# A nanobody against the protease Prp

The target is the ribosomal processing cysteine protease Prp from Peptoniphilus.

Target sequence: MISIEIYKKDNLFFGFKSQGHADYSNGEYDIVCAGVSTLTQTLYFYLQDKGITDVEESQKQGYLYYKVKKNIEKPEVQAAFEFMLTGLELLKNNYSKYIKLKIMEVQND

Starting nanobody, numbered sequentially along the chain: QVQLVESGGGLVQVGGSLRLSCVVSGSDFSNSNVGWYRQAPGKRREMVADIDNDDDTYYAGSVKGRFTISRDNAKKTSYLQMNNVKPEDTGVYYCRLVANGVYWGQGTQVTVSS

Predicted starting complex, target first:
């Protein structure tokens, strides 16, 4: 199972964490893992290409953590997260046994 | 095809309550994700609440503790119970369904008056 948490604060997306493996196919080609990885990696590199570089990130096998530290209110940042969320929702509806998706409102201060 | 019909909007006084309904036809509702969004004049549409096919819920911080999203799979209906409403809750409320695609209702107006 892949666990995905998407973080919001003050109704703005700012980060996500993805961890685990789908185990949908027992072998080299896990299409669920590929779908999730494509969506999360595209968000990461798209924002980098758009000049969103003040970020916090950690990546290893079966784990990706990413957080935008500044300029989260920019339309391109919010649109990119919304795009990824829609894709993950569609993917989850087709592979619900292999994906856990949660949106988390971070409330502090 | 897939249709979403919101109802239950209207005028409500500050501190009052209102219950919105979203009736879905033409989809596998029980294997779907349902969300409620709102849009105030001059602002972008924002997520208010969300409920997935496992009944896991999300609430925007501005409505948590006041609003409750629910679903009745037998009636293919989602509800948004709005309690202790505030002026900033005024807007057009939209139902969003993620099933075999992404679908929106036409919206229902909620107006909070003092």
């Amino acid at each position: 199972m892949i666990s995905i948490e998407i973080y919001k604060k003050d109704n703005l997306f700012f980060g996500f964490k993805s961890q685990g493996h789908a185990d949908y196919s027992n072998g080299e080609y896990d299409i669920v893992c590929a779908g999730v990885s494509t969506l999360t990696q595209t968000l990461y590199f798209y924002l980098q290409d758009k000049g969103i570089t003040d970020v916090e990130e950690s990546q290893k096998q079966g784990y990706l953590y990413y957080k935008v530290k500044k300029n989260i209110e920019k339309p391109e940042v919010q649109a990119a997260f919304e795009f990824m969320l829609t894709g993950l929702e569609l993917l989850k509806n087709n592979y619900s046994k292999y994906i856990k998706l949660k949106i988390m409102e971070v409330q502090n201060d | 095809q897939v249709q979403l019909v919101e109802s239950g909007g209207g005028l409500v006084q500050v501190g009052g309550s209102l219950r919105l309904s979203c009736v879905v036809s033409g989809s596998d509702f029980s294997n779907s994700n349902v969300g409620w969004y709102r849009q105030a004049p001059g602002k972008r549409r924002e997520m208010v609440a969300d409920i997935d096919n496992d009944d896991d819920t999300y609430y925007a911080g501005s409505v948590k503790g006041r609003f409750t999203i629910s679903r009745d799979n037998a009636k293919k209906t989602s509800y948004l119970q709005m309690n202790n409403v505030k002026p900033e809750d005024t807007g057009v409320y939209y139902c969003r369904l993620v099933a075999n695609g992404v679908y929106w209702g036409q919206g229902t107006q909620v107006t909070v008056s003092s």

All structures and outcomes here are computed predictions, not experimental measurements.

## The helix face and the neighbouring strands

Changing the binder's aspartate 50 to leucine, in CDR2, improves predicted binding. Asp50 sits near the like-charged Glu89 on a target helix, whereas leucine only grazes the target's Ile103, so the gain probably comes from relieving repulsion. This mutant becomes the template.

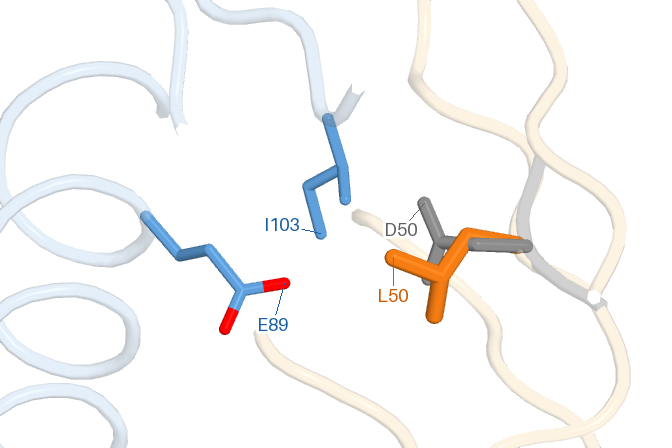
Aspartate 50 to leucine near the target's Glu89 and Ile103, with the old side chain gray, the new one orange and target residues blue. Here and below, any dashes link polar atoms that lie close in one sampled model; the text counts only contacts that most of the models share.

With CDR3 glycine 101 changed to serine, the nanobody is predicted to bind worse. Either residue just brushes the target's Leu90, so the contacts offer no explanation. Glycine stays.

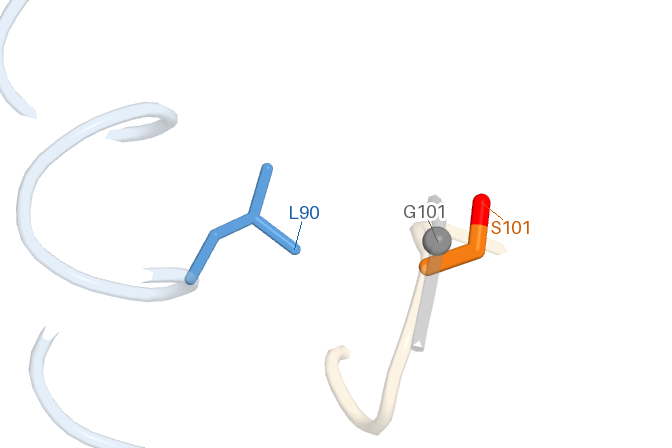
Glycine 101 to serine beside the target's Leu90.

Replacing CDR2 tyrosine 58 with methionine is predicted to be severely damaging. The tyrosine lies against Ile103 and Glu105 on a target strand and hydrogen-bonds to Glu105. Methionine has neither ring nor hydroxyl, and the model cannot place this mutant reliably.

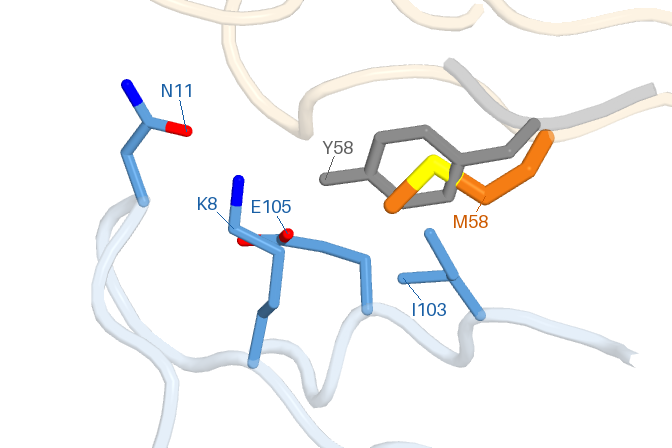
Tyrosine 58 to methionine, with the target's Lys8, Asn11, Ile103 and Glu105.

## CDR1 along the helix

Asparagine 33 to serine gives a better predicted binder. Asparagine makes only faint contact with the target's Glu89 and Asn93, while the shorter serine hydrogen-bonds to Glu89. That bond seems to outweigh losses nearby: the binder's Asn31 and Asn53 give up hydrogen bonds to the target's Asn93 backbone and Lys92, respectively, and its Asp52 now rests against Lys92 without a salt bridge. Ser33 joins Leu50 in the template.

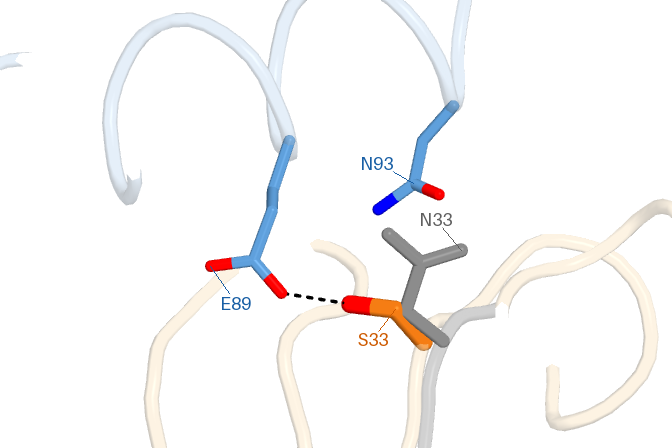
Asparagine 33 to serine near the target's Glu89 and Asn93.

Next door, serine 32 to tyrosine sharply reduces predicted binding. Serine skims the target's Asn93, and the ring presses against it. The binder's Asn53 regains its bond to Lys92, but Asp52 loses contact with that lysine. The added bulk may displace the loops, and the template keeps serine.

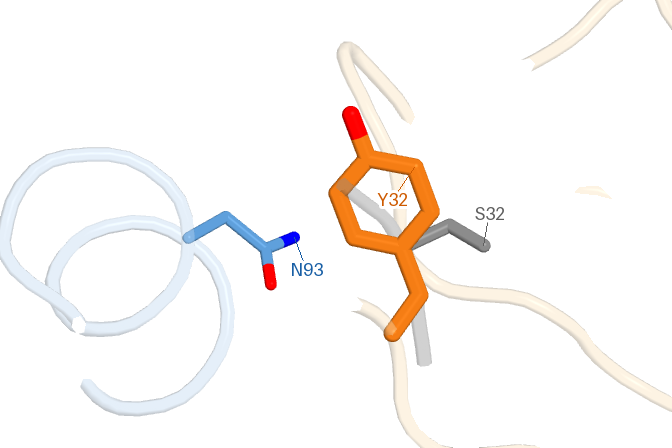
Serine 32 to tyrosine beside the target's Asn93.

The serine 33 to leucine mutant is less likely to bind, by the model. Leucine lies against the target's Glu89 but cannot hydrogen-bond to its carboxylate. Backbone hydrogen bonds also disappear, from the binder's Met47 to the target's Asn11 and from its Val98 to the target's Asn93. A small hydroxyl appears to suit this spot better, and it stays.

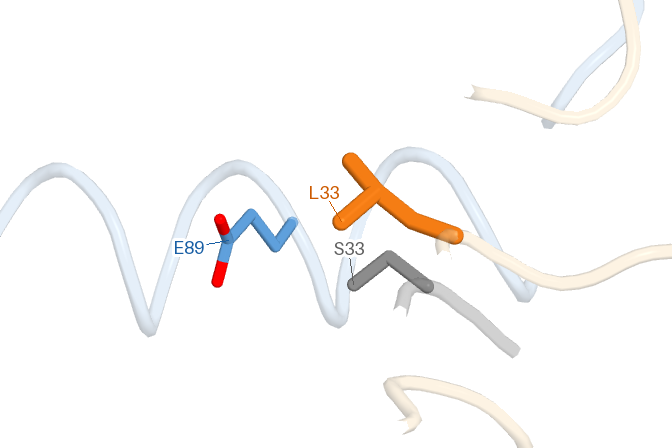
Serine 33 to leucine next to the target's Glu89.

## Charged and polar patches on the strands and helix

Turning CDR2 aspartate 56 to lysine makes a far poorer predicted binder. The template's aspartate forms a salt bridge with Lys100 on a target strand. Reversing the charge presumably turns attraction into repulsion, and no dependable binding arrangement emerges.

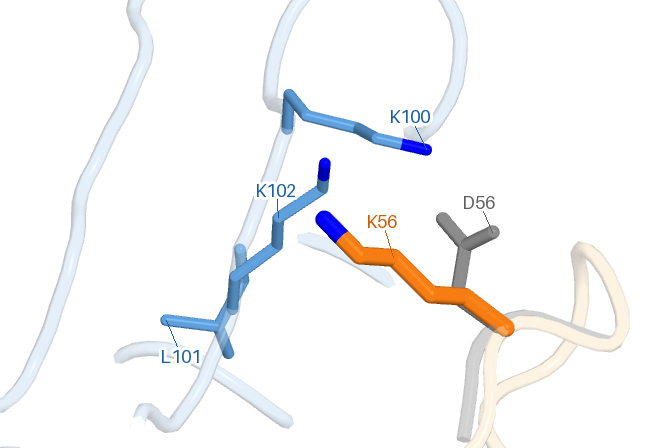
Aspartate 56 to lysine, overlaid on the template's pose, with the target's Lys100, Leu101 and Lys102.

Predicted binding falls steeply when CDR3 arginine 96 is changed to tyrosine. Arginine makes a salt bridge with the target's Glu89 and a hydrogen bond to Thr86, about a helical turn away. Neutral tyrosine cannot supply the charge, which may be why the model finds no convincing complex.

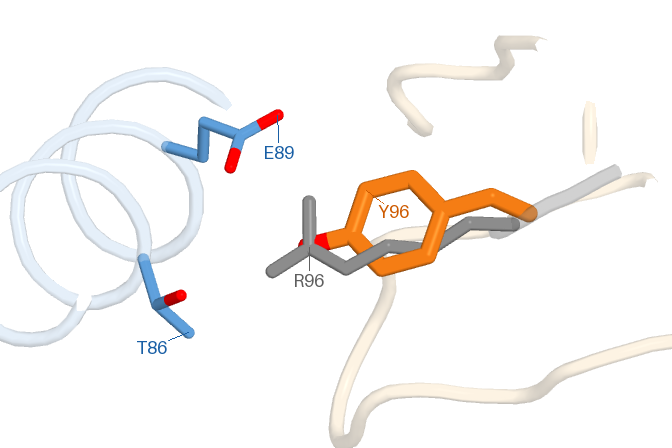
Arginine 96 to tyrosine, overlaid on the template's pose, with the target's Thr86 and Glu89.

Serine 32 to glutamine, in CDR1, is predicted to bind much worse. Like serine, glutamine hardly reaches the target's Asn93, but the interface rearranges around it. The binder's Asp52 and Asp54 gain salt bridges to Lys100, and its Tyr58 meets Met104. Meanwhile its Ser33 loses the bond to Glu89, Met47 the bond to Asn11, and Asp52 its packing against Lys92. Taken with the tyrosine result, this suggests that position 32 needs to stay small.

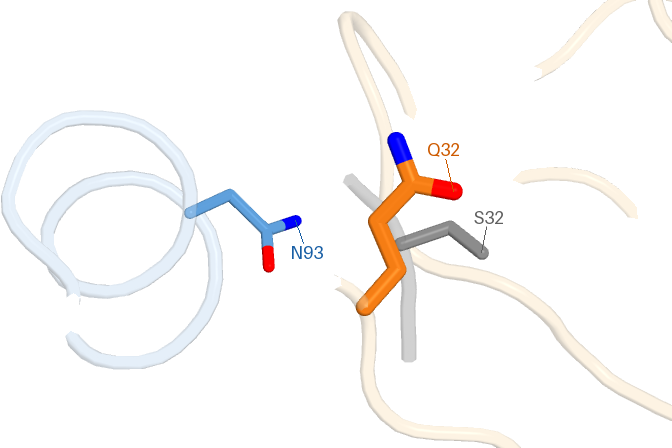
Serine 32 to glutamine beside the target's Asn93.

Tyrosine 58 to leucine greatly reduces predicted binding. In the current template, the ring rests against the target's Lys8 and Ile103 while the hydroxyl bonds to Glu105. Leucine leaves the placement uncertain, so a hydrophobic side chain alone seems insufficient.

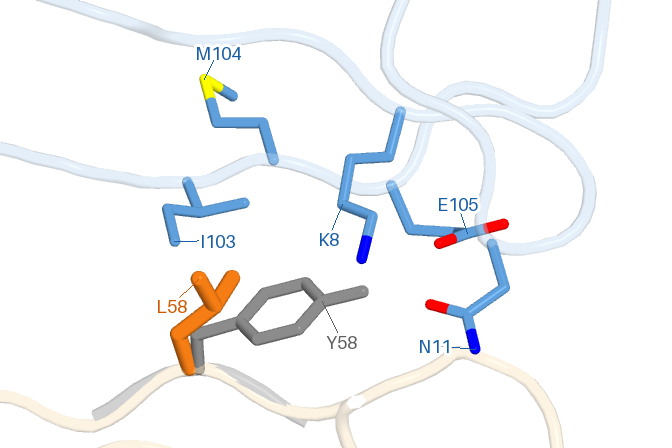
Tyrosine 58 to leucine, overlaid on the template's pose, with the target's Lys8, Asn11, Ile103, Met104 and Glu105.

Changing tyrosine 58 to lysine is also predicted to be highly damaging. Lysine could in principle pair with the target's Glu105, but it would sit near Lys8 as well, and the model settles on no reliable pose. All three replacements suggest that the site wants tyrosine's combination of flat ring and hydroxyl, which the template retains.

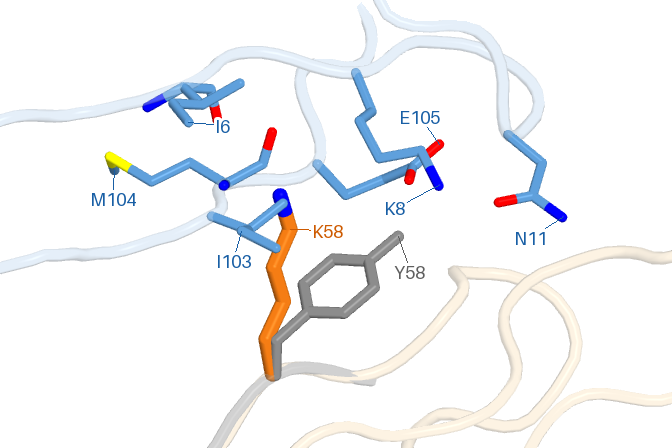
Tyrosine 58 to lysine, overlaid on the template's pose, with the target's Ile6, Lys8, Asn11, Ile103, Met104 and Glu105.

## Around the target's Lys92

The CDR2 mutant asparagine 53 to aspartate is far less likely to bind, by the model. Asparagine lightly touches the target's Lys92, Asn93 and Ser96. Aspartate forms a salt bridge with Lys92, and the binder's Arg44 gains one with the target's Glu82. However, the binder's Met47 loses its backbone bond to Asn11, and Asp52 no longer lies against Lys92. These changes do not clearly account for so large a drop, though another negative charge may be unwelcome in an already acidic loop. Asn53 stays.

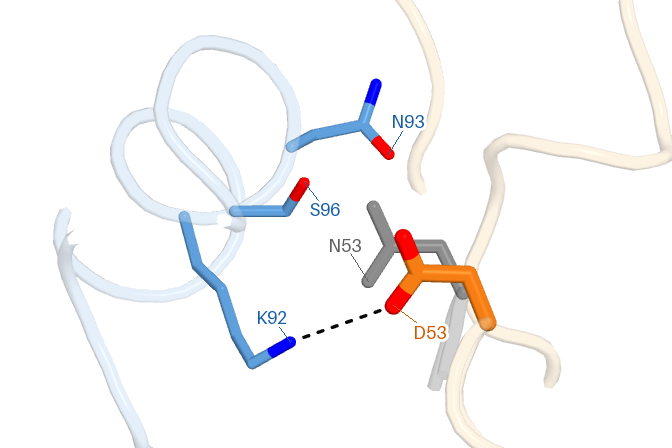
Asparagine 53 to aspartate near the target's Lys92, Asn93 and Ser96.

Aspartate 52 to phenylalanine is predicted to be advantageous. Aspartate lies against the target's Lys92 alone. The ring keeps that contact and extends to Leu101 and Ile103, spanning helix and strand, although the binder's Met47 comes away from Ile103. Covering these hydrophobic side chains, and perhaps the lysine's aliphatic stem, is the likely benefit. Phe52 enters the template.

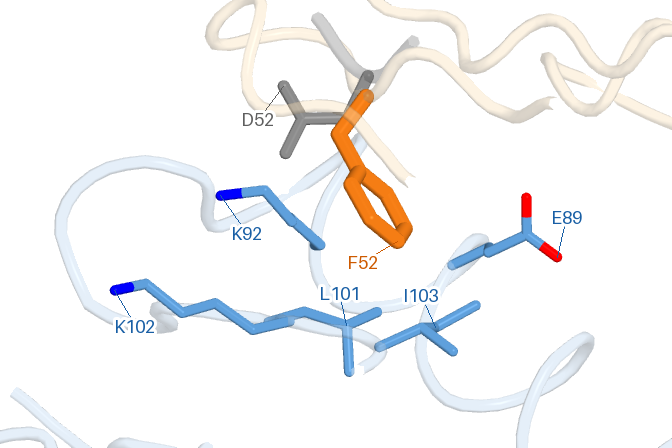
Aspartate 52 to phenylalanine, with the target's Glu89, Lys92, Leu101, Lys102 and Ile103.

From there, phenylalanine 52 to asparagine gives a poorer predicted binder. Asparagine trades the ring's packing for a hydrogen bond to the backbone of the target's Leu101, and the binder's Met47 and Leu50 close in on Ile103. That apparently falls short of what the ring provides. Since both aspartate and asparagine trail phenylalanine, its advantage seems to go beyond removing a charge, and it is kept.

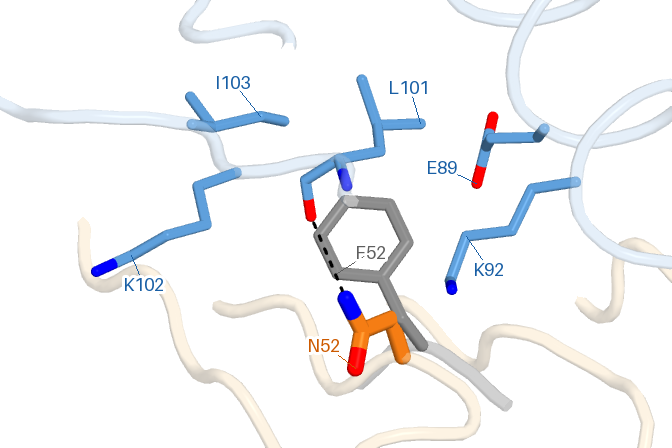
Phenylalanine 52 to asparagine, with the target's Glu89, Lys92, Leu101, Lys102 and Ile103.

## Around the target's Glu89

With CDR3 valine 98 changed to tyrosine, predicted binding is strongly reduced. Valine nestles against the target's Glu89 and Leu90, and its backbone hydrogen-bonds to Asn93. Tyrosine extends the packing to Thr86 but loses that bond. The binder's Ser33 and Leu50 now press on Glu89, while its Arg96 loses the bond to Thr86 and its Phe52 leaves Ile103. The ring probably pushes the binder out of register, so valine remains.

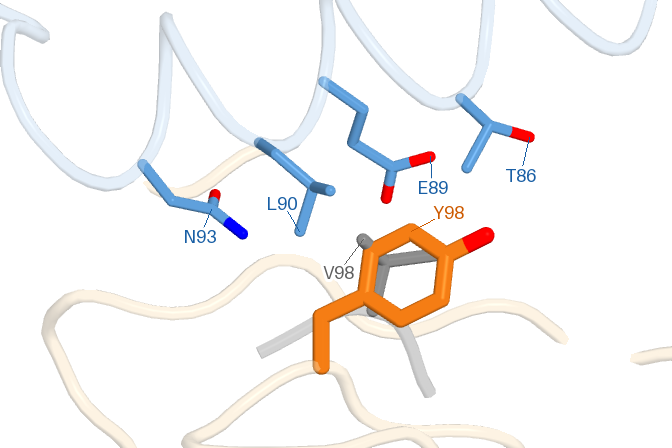
Valine 98 to tyrosine, with the target's Thr86, Glu89, Leu90 and Asn93.

Reverting leucine 50 to aspartate is predicted to bind far worse. Leucine makes only glancing contact with the target's Glu89 and Ile103, but aspartate again sets a negative charge beside Glu89. This supports the inference that leucine helps chiefly by avoiding repulsion, and the template keeps it.

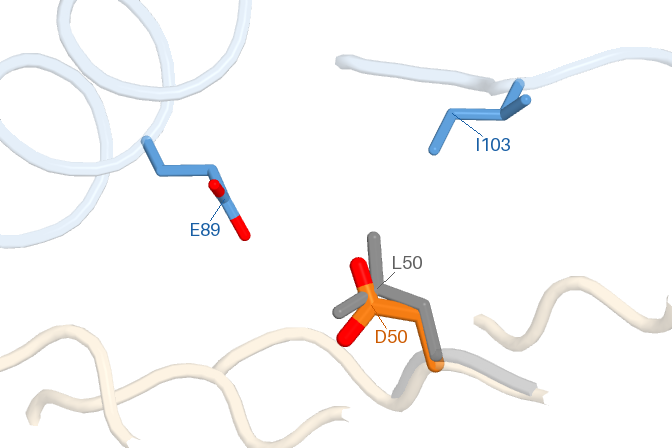
Leucine 50 to aspartate near the target's Glu89 and Ile103.

## What this target wants

The best design carries Ser33, Leu50 and Phe52. It is a far better predicted binder than the starting nanobody, and its interface is modelled with confidence.

Final sequence: QVQLVESGGGLVQVGGSLRLSCVVSGSDFSNSSVGWYRQAPGKRREMVALIFNDDDTYYAGSVKGRFTISRDNAKKTSYLQMNNVKPEDTGVYYCRLVANGVYWGQGTQVTVSS

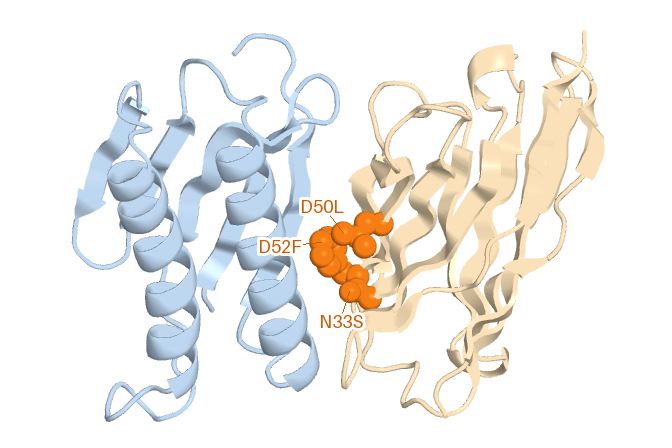
The final complex, with the target pale blue, the binder pale orange and side chains that differ from the start as orange spheres.

Around the target's Glu89, the predictions favor a positive charge at binder position 96, a small hydrogen-bond donor at 33, an uncharged residue such as leucine at 50 and a compact hydrophobic one at 98. Toward the strands, they favor an aromatic ring at 52 to cover Lys92, Leu101 and Ile103, an acid at 56 facing Lys100, and tyrosine at 58 to engage Lys8, Ile103 and Glu105. In the final model, the binder's Asp54 also pairs with Lys92 and Lys100, its Asn53 bonds to Ser96, and framework Glu46 and Met47 bond to Asn11.

The predictions disfavor like charges at binder positions 50 and 56, extra bulk at 32 and 98, leucine at 33, aspartate at 53 and serine in place of Gly101. They favor new contacts that leave the core of this network intact, since even an added salt bridge can accompany much poorer predicted binding.